# Side-chain swaps in a minibinder against a transglycosylase SLT domain

The surface covered by the binder is a largely helical face of a transglycosylase SLT domain-containing protein from a Verrucomicrobiota bacterium. It combines aromatic and aliphatic side chains with scattered charges and is bordered by an N-terminal loop. The 66-residue minibinder meets it with its first and third helices. All structures and binding effects described here come from computational prediction, not measurement.

Target sequence: MAQKNFGKQIAAAVEGTHYSVDHIYGIACQETAYFWLRLIDKLSAEDVCARCVLDASGDAPNTTRKAFPTDTKAFRNEYGNERTDPLIEEEANKTRVLRGYSRKNWVYKGYGLFQYDLQFIRVDPDFFFQKQWYCFDACLERVMRELRGTWARHGNIFEAIRAYNGAGHRAAVYAQNESRIRALPET

Starting binder: MEEEIFKLMVQYAKLAFEGKVGDPKEIVKKANKFISELQKKEMNDFEKNLLEILISIRDHLEEILS

Each variant is built on, and compared with, the running best. Swaps always concern binder residues, and target residues are identified as such.

## 1. Position 13

Once histidine is introduced in place of Ala13, the binder is predicted to become much weaker. The alanine in helix 1 rests against target Tyr25, whereas the variant yields no reliable binding pose. An imidazole ring is probably too bulky for a spot that a methyl group fills.

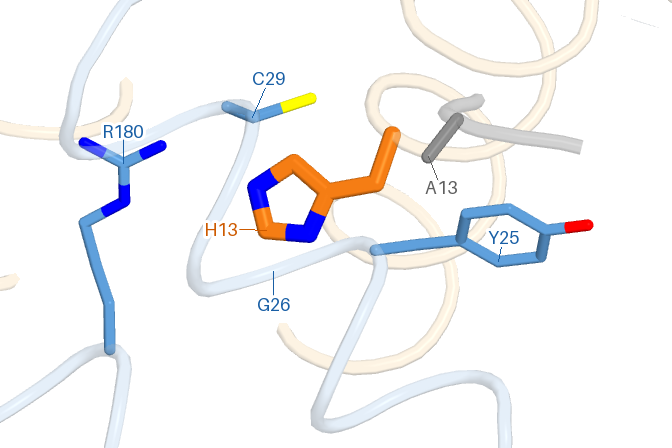
Histidine in place of Ala13 near target Tyr25, Gly26 and Cys29, with the old side chain gray, the new one orange and target residues blue. The close-ups each come from a single predicted structure, whose polar contacts are dashed; some don't hold up in repeat predictions, and the text doesn't count them.

## 2. Position 9

With isoleucine in place of Met9, predicted affinity falls sharply. Methionine reaches target Cys29 and Gln30, but isoleucine keeps only Cys29. The binder shifts, its Phe6 leaving target His23 while its Ile57 settles against target Leu37. Branching close to the backbone may fit poorly on this face of helix 1.

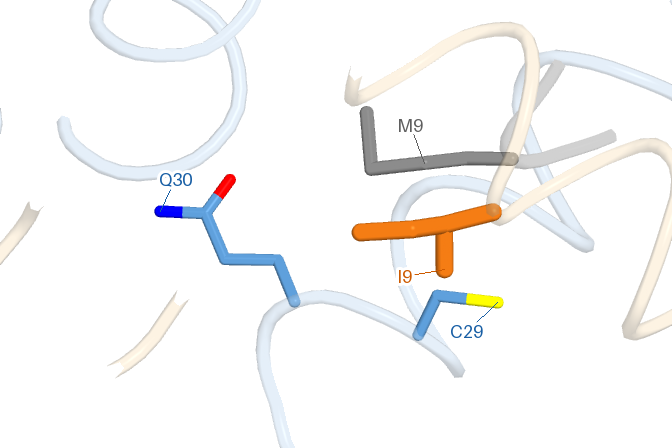
Isoleucine in place of Met9, with target Cys29 and Gln30.

## 3. Positions 6, 17 and 57

The variant with tyrosine in place of Phe6, methionine in place of Phe17 and valine in place of Ile57 shows reduced predicted binding. Tyr6 retains target Gly26 but exchanges target His23 and Ile161 for Gln30, perhaps because its hydroxyl needs more polar surroundings. Met17 preserves most of the old contacts, losing target Leu113, and Val57 no longer grazes target Cys29. Any of these could contribute.

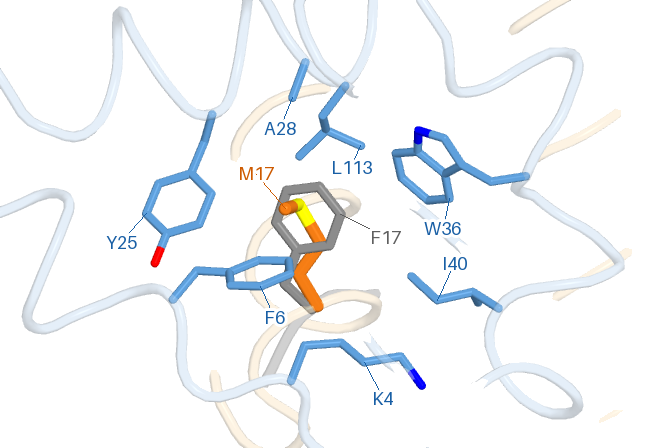
Methionine in place of Phe17, with target Phe6, Tyr25, Trp36, Ile40 and Leu113.

## 4. Positions 44, 50 and 63

Once aspartate is introduced in place of Asn44, histidine in place of Leu50 and aspartate in place of Glu63, the modelled binder becomes tighter. Leucine in helix 3 only brushed target Gln30, whereas histidine hydrogen-bonds to its amide. Asp63 maintains the salt bridge with target Arg38, and loop position 44 still has no persistent partner. The new hydrogen bond is a plausible cause, although it is not tested alone. All three swaps enter the running best.

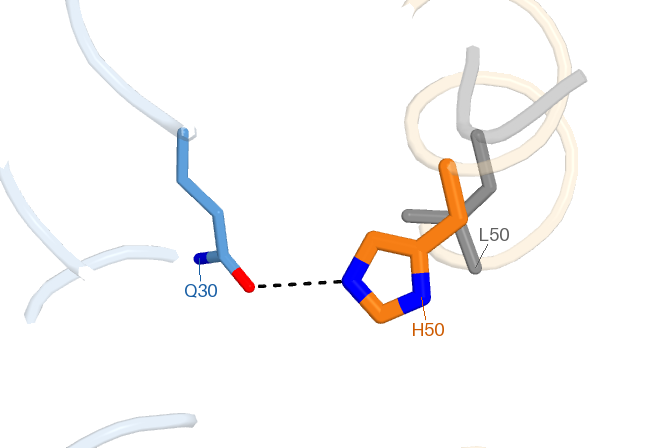
Histidine in place of Leu50, with target Gln30.

## 5. Positions 14, 18 and 19

With arginine in place of Lys14, phenylalanine in place of Glu18 and lysine in place of Gly19, computed affinity drops steeply, and no dependable pose emerges. Lys14 formed a salt bridge with target Asp22, and Gly19 lay lightly against target Gln3. Glu18 hydrogen-bonded to target Tyr25 and to the backbone of target Phe6 and Gly7. Arginine conserves the charge of lysine, but a phenyl ring cannot replace those hydrogen bonds, making position 18 the likeliest culprit.

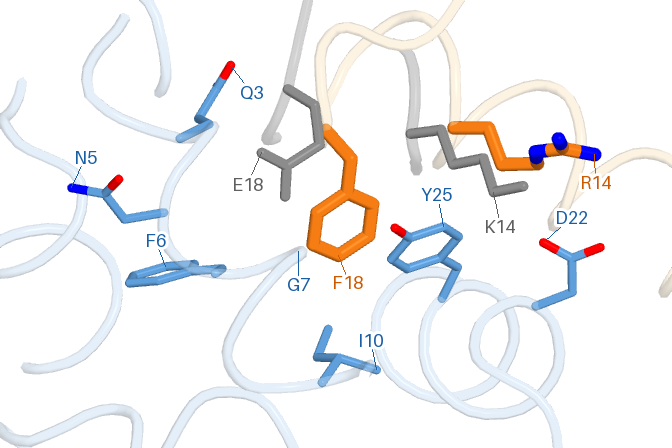
Phenylalanine in place of Glu18 and arginine in place of Lys14, with target Phe6, Gly7, Asp22 and Tyr25.

## 6. Position 12

The variant with tryptophan in place of Tyr12 shows greatly reduced predicted binding. The indole keeps tyrosine's contacts with target Trp36 and Leu37 and adds Cys29 and Ala33, while binder Phe17 loses target Ala28. The larger ring may disturb the seating of helix 1, so touching more surface need not mean fitting better.

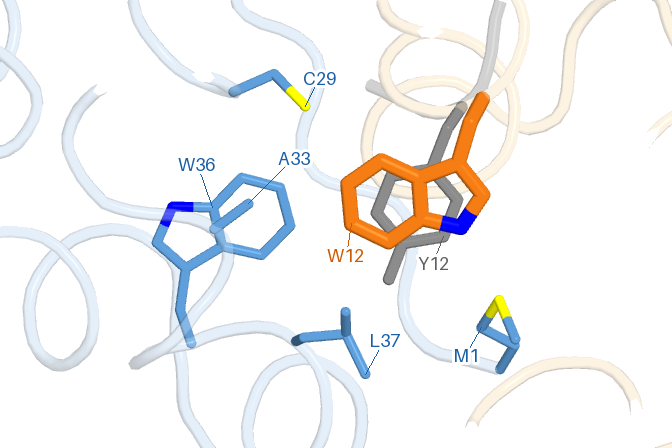
Tryptophan in place of Tyr12, with target Cys29, Ala33, Trp36 and Leu37.

## 7. Positions 9, 44 and 52

Once isoleucine is introduced in place of both Met9 and Glu52, with glutamate in place of Asp44, the binder is expected to become far weaker. Ile9 retains target Cys29 and Gln30, Glu44 remains unengaged, and Ile52 lies against target Tyr174, which glutamate scarcely reached. Binder Asp59 even gains a salt bridge with target Arg38. These contacts do not explain the decline, although Ile9 is also unfavorable alone.

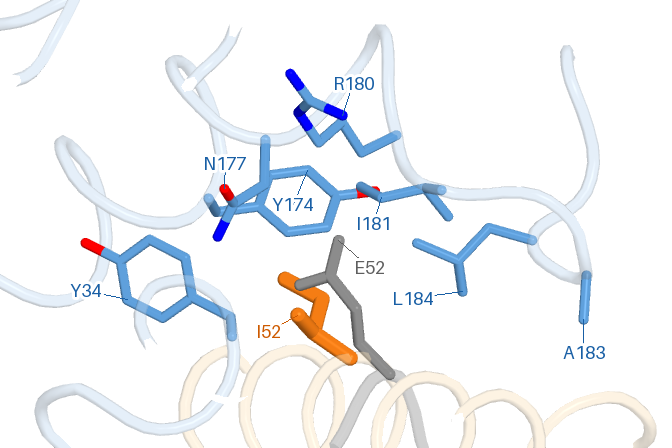
Isoleucine in place of Glu52, with target Tyr174 and its surroundings.

## 8. Positions 17, 45 and 46

With isoleucine in place of Phe17, tryptophan in place of Asp45 and tyrosine in place of Phe46, predicted affinity rises. Ile17 gives up target Ala28, Leu113 and a backbone hydrogen bond to Asn5. It keeps the backbone bond to target Lys4 and stays among target Phe6, Tyr25, Trp36 and Ile40.

In helix 3, Trp45 covers target Asn165, Gly166 and Ser179, where aspartate made no lasting contact. Tyr46 keeps target Arg162, reaches Asn165 and hydrogen-bonds to Gln30, which phenylalanine cannot do. These additions may outweigh the losses at position 17, but no swap is isolated. All three are carried forward.

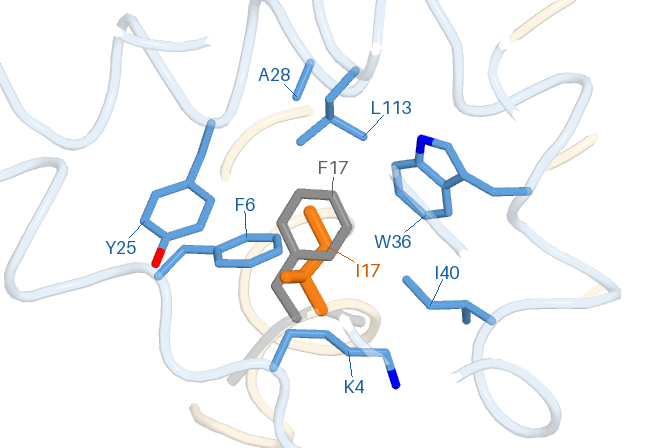
Isoleucine in place of Phe17, with target Lys4, Phe6, Tyr25, Trp36 and Ile40.

## 9. Positions 3, 13 and 18

The variant with tryptophan in place of Glu3, tyrosine in place of Ala13 and threonine in place of Glu18 shows much poorer modelled binding. Trp3 spreads beyond target Phe158, and Tyr13 beyond target Tyr25. However, Thr18 loses its hold on the target entirely, and binder Ile17 loses its backbone bond to target Lys4. Bulk at 13 and a short side chain at 18 may together pry the helix from the target's N-terminal loop.

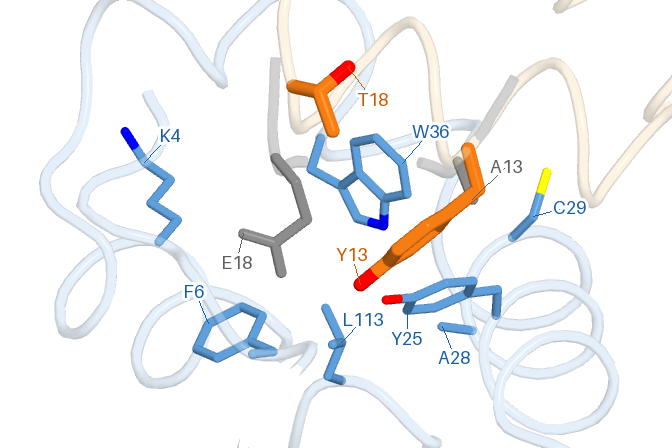
Threonine in place of Glu18 and tyrosine in place of Ala13, with target Lys4, Phe6, Tyr25 and Trp36.

## 10. Positions 17, 18 and 45

Once serine is introduced in place of Ile17, leucine in place of Glu18 and glutamine in place of Trp45, the binder is predicted to become much weaker. It also adopts a different pose. Ser17 hydrogen-bonds to target Tyr25 and the Asn5 backbone but abandons target Trp36 and Ile40. Leu18 merely rests on target Gly7, and Gln45 finds no stable partner. Hydrophobic burial and polar anchoring are lost together, so their effects cannot be separated.

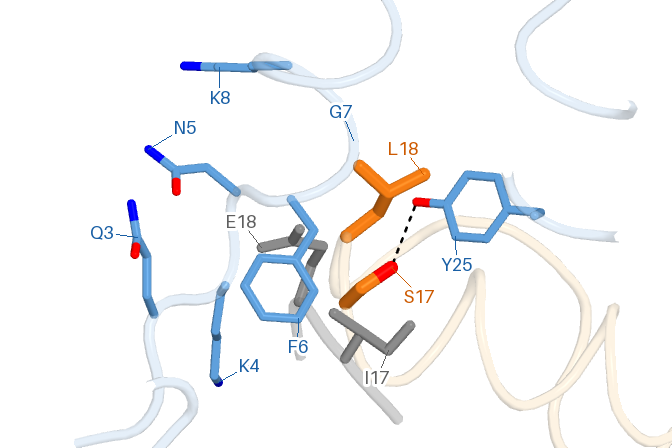
Serine in place of Ile17 and leucine in place of Glu18, with target Asn5, Phe6, Gly7 and Tyr25.

## 11. Position 9

With phenylalanine in place of Met9, computed affinity increases. The ring contacts target Cys29 but not Gln30, and binder Phe6 gains target Ile27. Isoleucine alone also lost Gln30, with the opposite outcome, so that contact is unlikely to be decisive. A flat ring on an unbranched β-carbon may simply seat the helix better. Phe9 joins the running best.

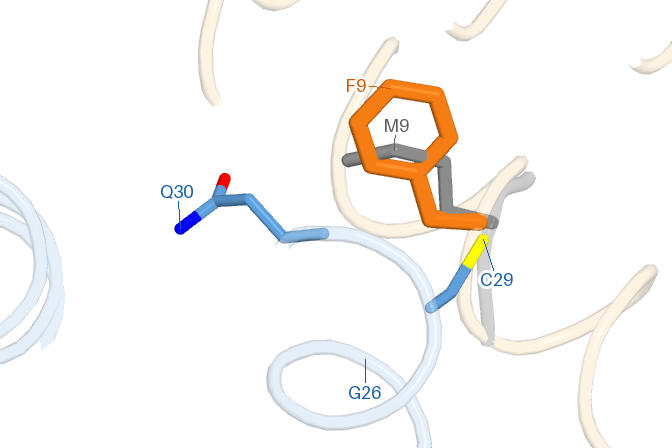
Phenylalanine in place of Met9, with target Gly26, Cys29 and Gln30.

## 12. Positions 14, 57 and 63

The variant with proline in place of Lys14, leucine in place of Ile57 and asparagine in place of Asp63 shows severely reduced predicted binding. It cannot be placed reliably on the target. Ile57 was only marginally engaged, but the other swaps remove the charges that paired with target Asp22 and Arg38. Proline, lacking an amide hydrogen, probably also distorts helix 1.

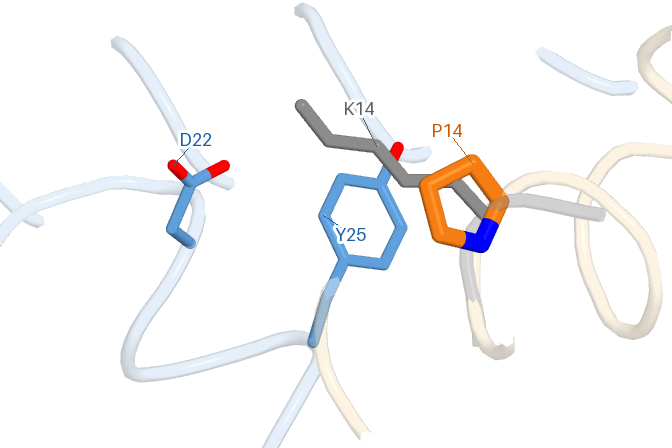
Proline in place of Lys14, with target Asp22 and Tyr25.

## 13. Position 46

Once tryptophan is introduced in place of Tyr46, the modelled binder becomes weaker. The indole touches target Gln30, Asn165 and Gly166, but loses the hydrogen bond to Gln30 and the contact with Arg162. Binder Asp44 loses a salt bridge it has by now formed with target Arg162, and binder Phe6 leaves target Ile27 and Phe158. Tyrosine's narrower ring and terminal hydroxyl appear better matched to this polar patch.

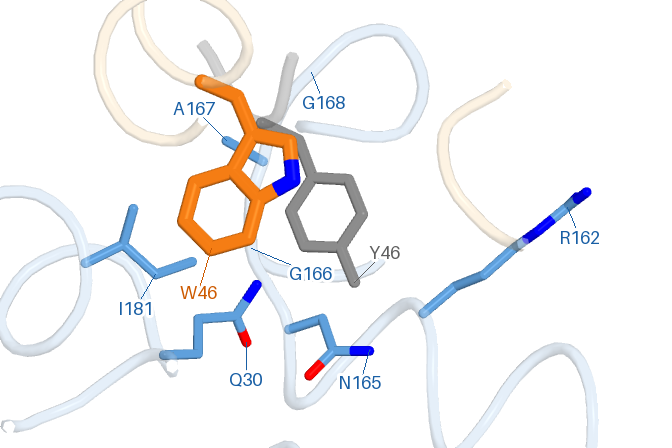
Tryptophan in place of Tyr46, with target Gln30, Arg162, Asn165 and Gly166.

## 14. Positions 2, 6 and 53

With glutamine in place of Glu2, alanine in place of Phe6 and methionine in place of Ile53, predicted affinity plunges, and the pose becomes uncertain. Glu2 paired with target Arg162, and Ile53 lay against target Gln30. Binder Phe6 nestled among target His23, Gly26, Ile27, Phe158 and Ile161, a space that alanine cannot fill. That loss is plausibly the most damaging.

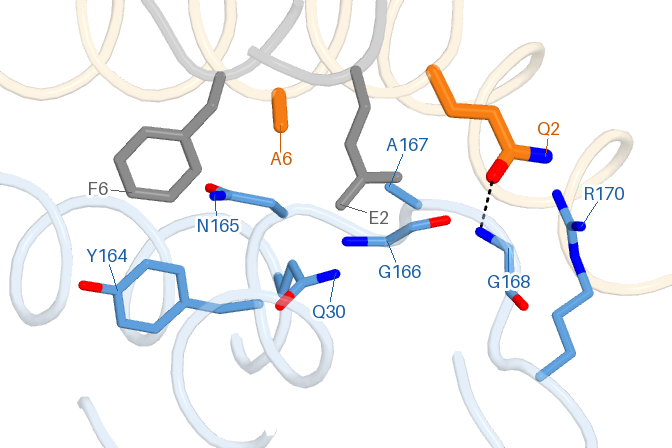
Alanine in place of Phe6 and glutamine in place of Glu2, with target Gln30, Tyr164, Asn165 and Gly166.

## 15. Positions 3, 6 and 19

The variant with glutamine in place of Glu3, aspartate in place of Phe6 and phenylalanine in place of Gly19 shows far weaker computed binding. No trustworthy pose is found. Glu3 rested on target Phe158, and Gly19 only skimmed target Gln3. Aspartate at 6 would bring a charge into a largely nonpolar site, a probable penalty, although the accompanying swaps may contribute.

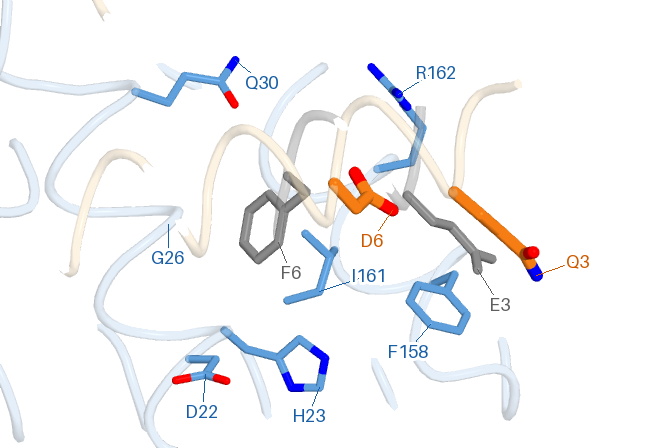
Aspartate in place of Phe6 and glutamine in place of Glu3, with target His23, Gly26, Phe158 and Ile161.

## 16. Positions 10, 19 and 53

Once isoleucine is introduced in place of Val10, glutamate in place of Gly19 and valine in place of Ile53, the binder is expected to become weaker. Positions 10 and 53 keep their respective contacts with target Asp22 and Gln30, while Glu19 makes no lasting contact. Binder Ile17 and Glu18, however, lose hydrogen bonds to target Gln3, Lys4 and Asn5. Glycine may permit a turn after helix 1 that keeps these residues aligned.

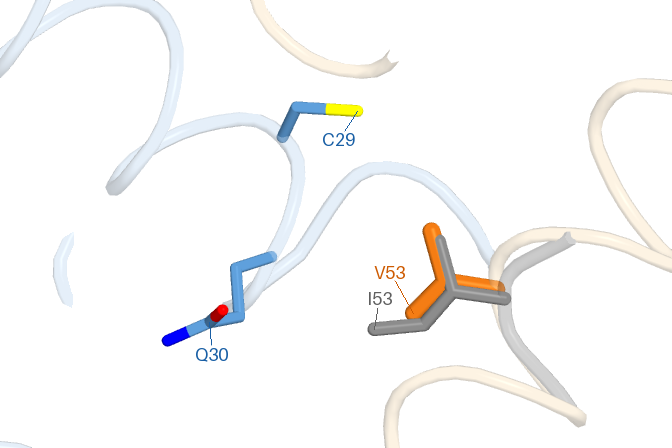
Valine in place of Ile53, with target Cys29 and Gln30.

## What the target wants from a binder

The best design overall is variant 11, which carries Phe9, Ile17, Asp44, Trp45, Tyr46, His50 and Asp63. It is predicted to bind far better than the starting binder, with a confidently modelled interface.

Final binder: MEEEIFKLFVQYAKLAIEGKVGDPKEIVKKANKFISELQKKEMDWYEKNHLEILISIRDHLEDILS

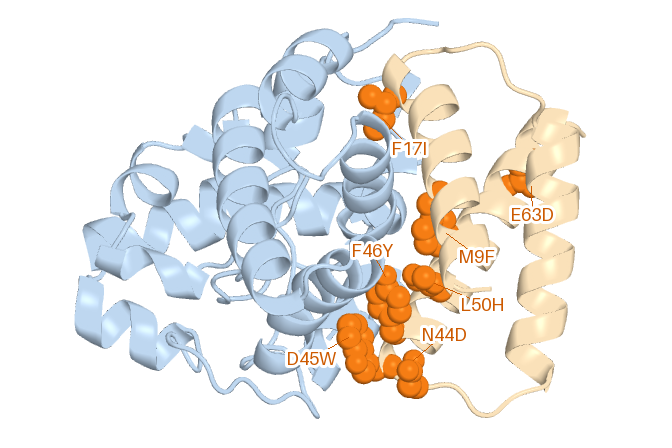
The whole final complex, with the target pale blue, the binder pale orange and side chains that differ from the start as orange spheres.

On helix 1, the predictions favor phenylalanine at 6 beside target Phe158 and Ile161, and at 9 against target Cys29. They favor tyrosine at 12, a small residue at 13 against target Tyr25, and a hydrophobic side chain at 17 beside target Trp36 and Ile40. Glutamate at 18, followed by glycine, appears to secure the target's N-terminal loop.

On helix 3, the predictions favor tryptophan at 45 over target Asn165 and Gly166, with tyrosine at 46 and histidine at 50 hydrogen-bonding to target Gln30. The model also pairs binder Lys14 with target Asp22, binder Glu2 and Asp44 with target Arg162, and binder Asp63 with target Arg38. Many of these preferences rest on combined swaps and remain provisional.

The clearest choices to avoid, each predicted to weaken binding on its own, are isoleucine at 9, tryptophan at 12 or 46, and histidine at 13. Combined swaps also argue against replacing Phe6 or Glu18, or placing proline within helix 1.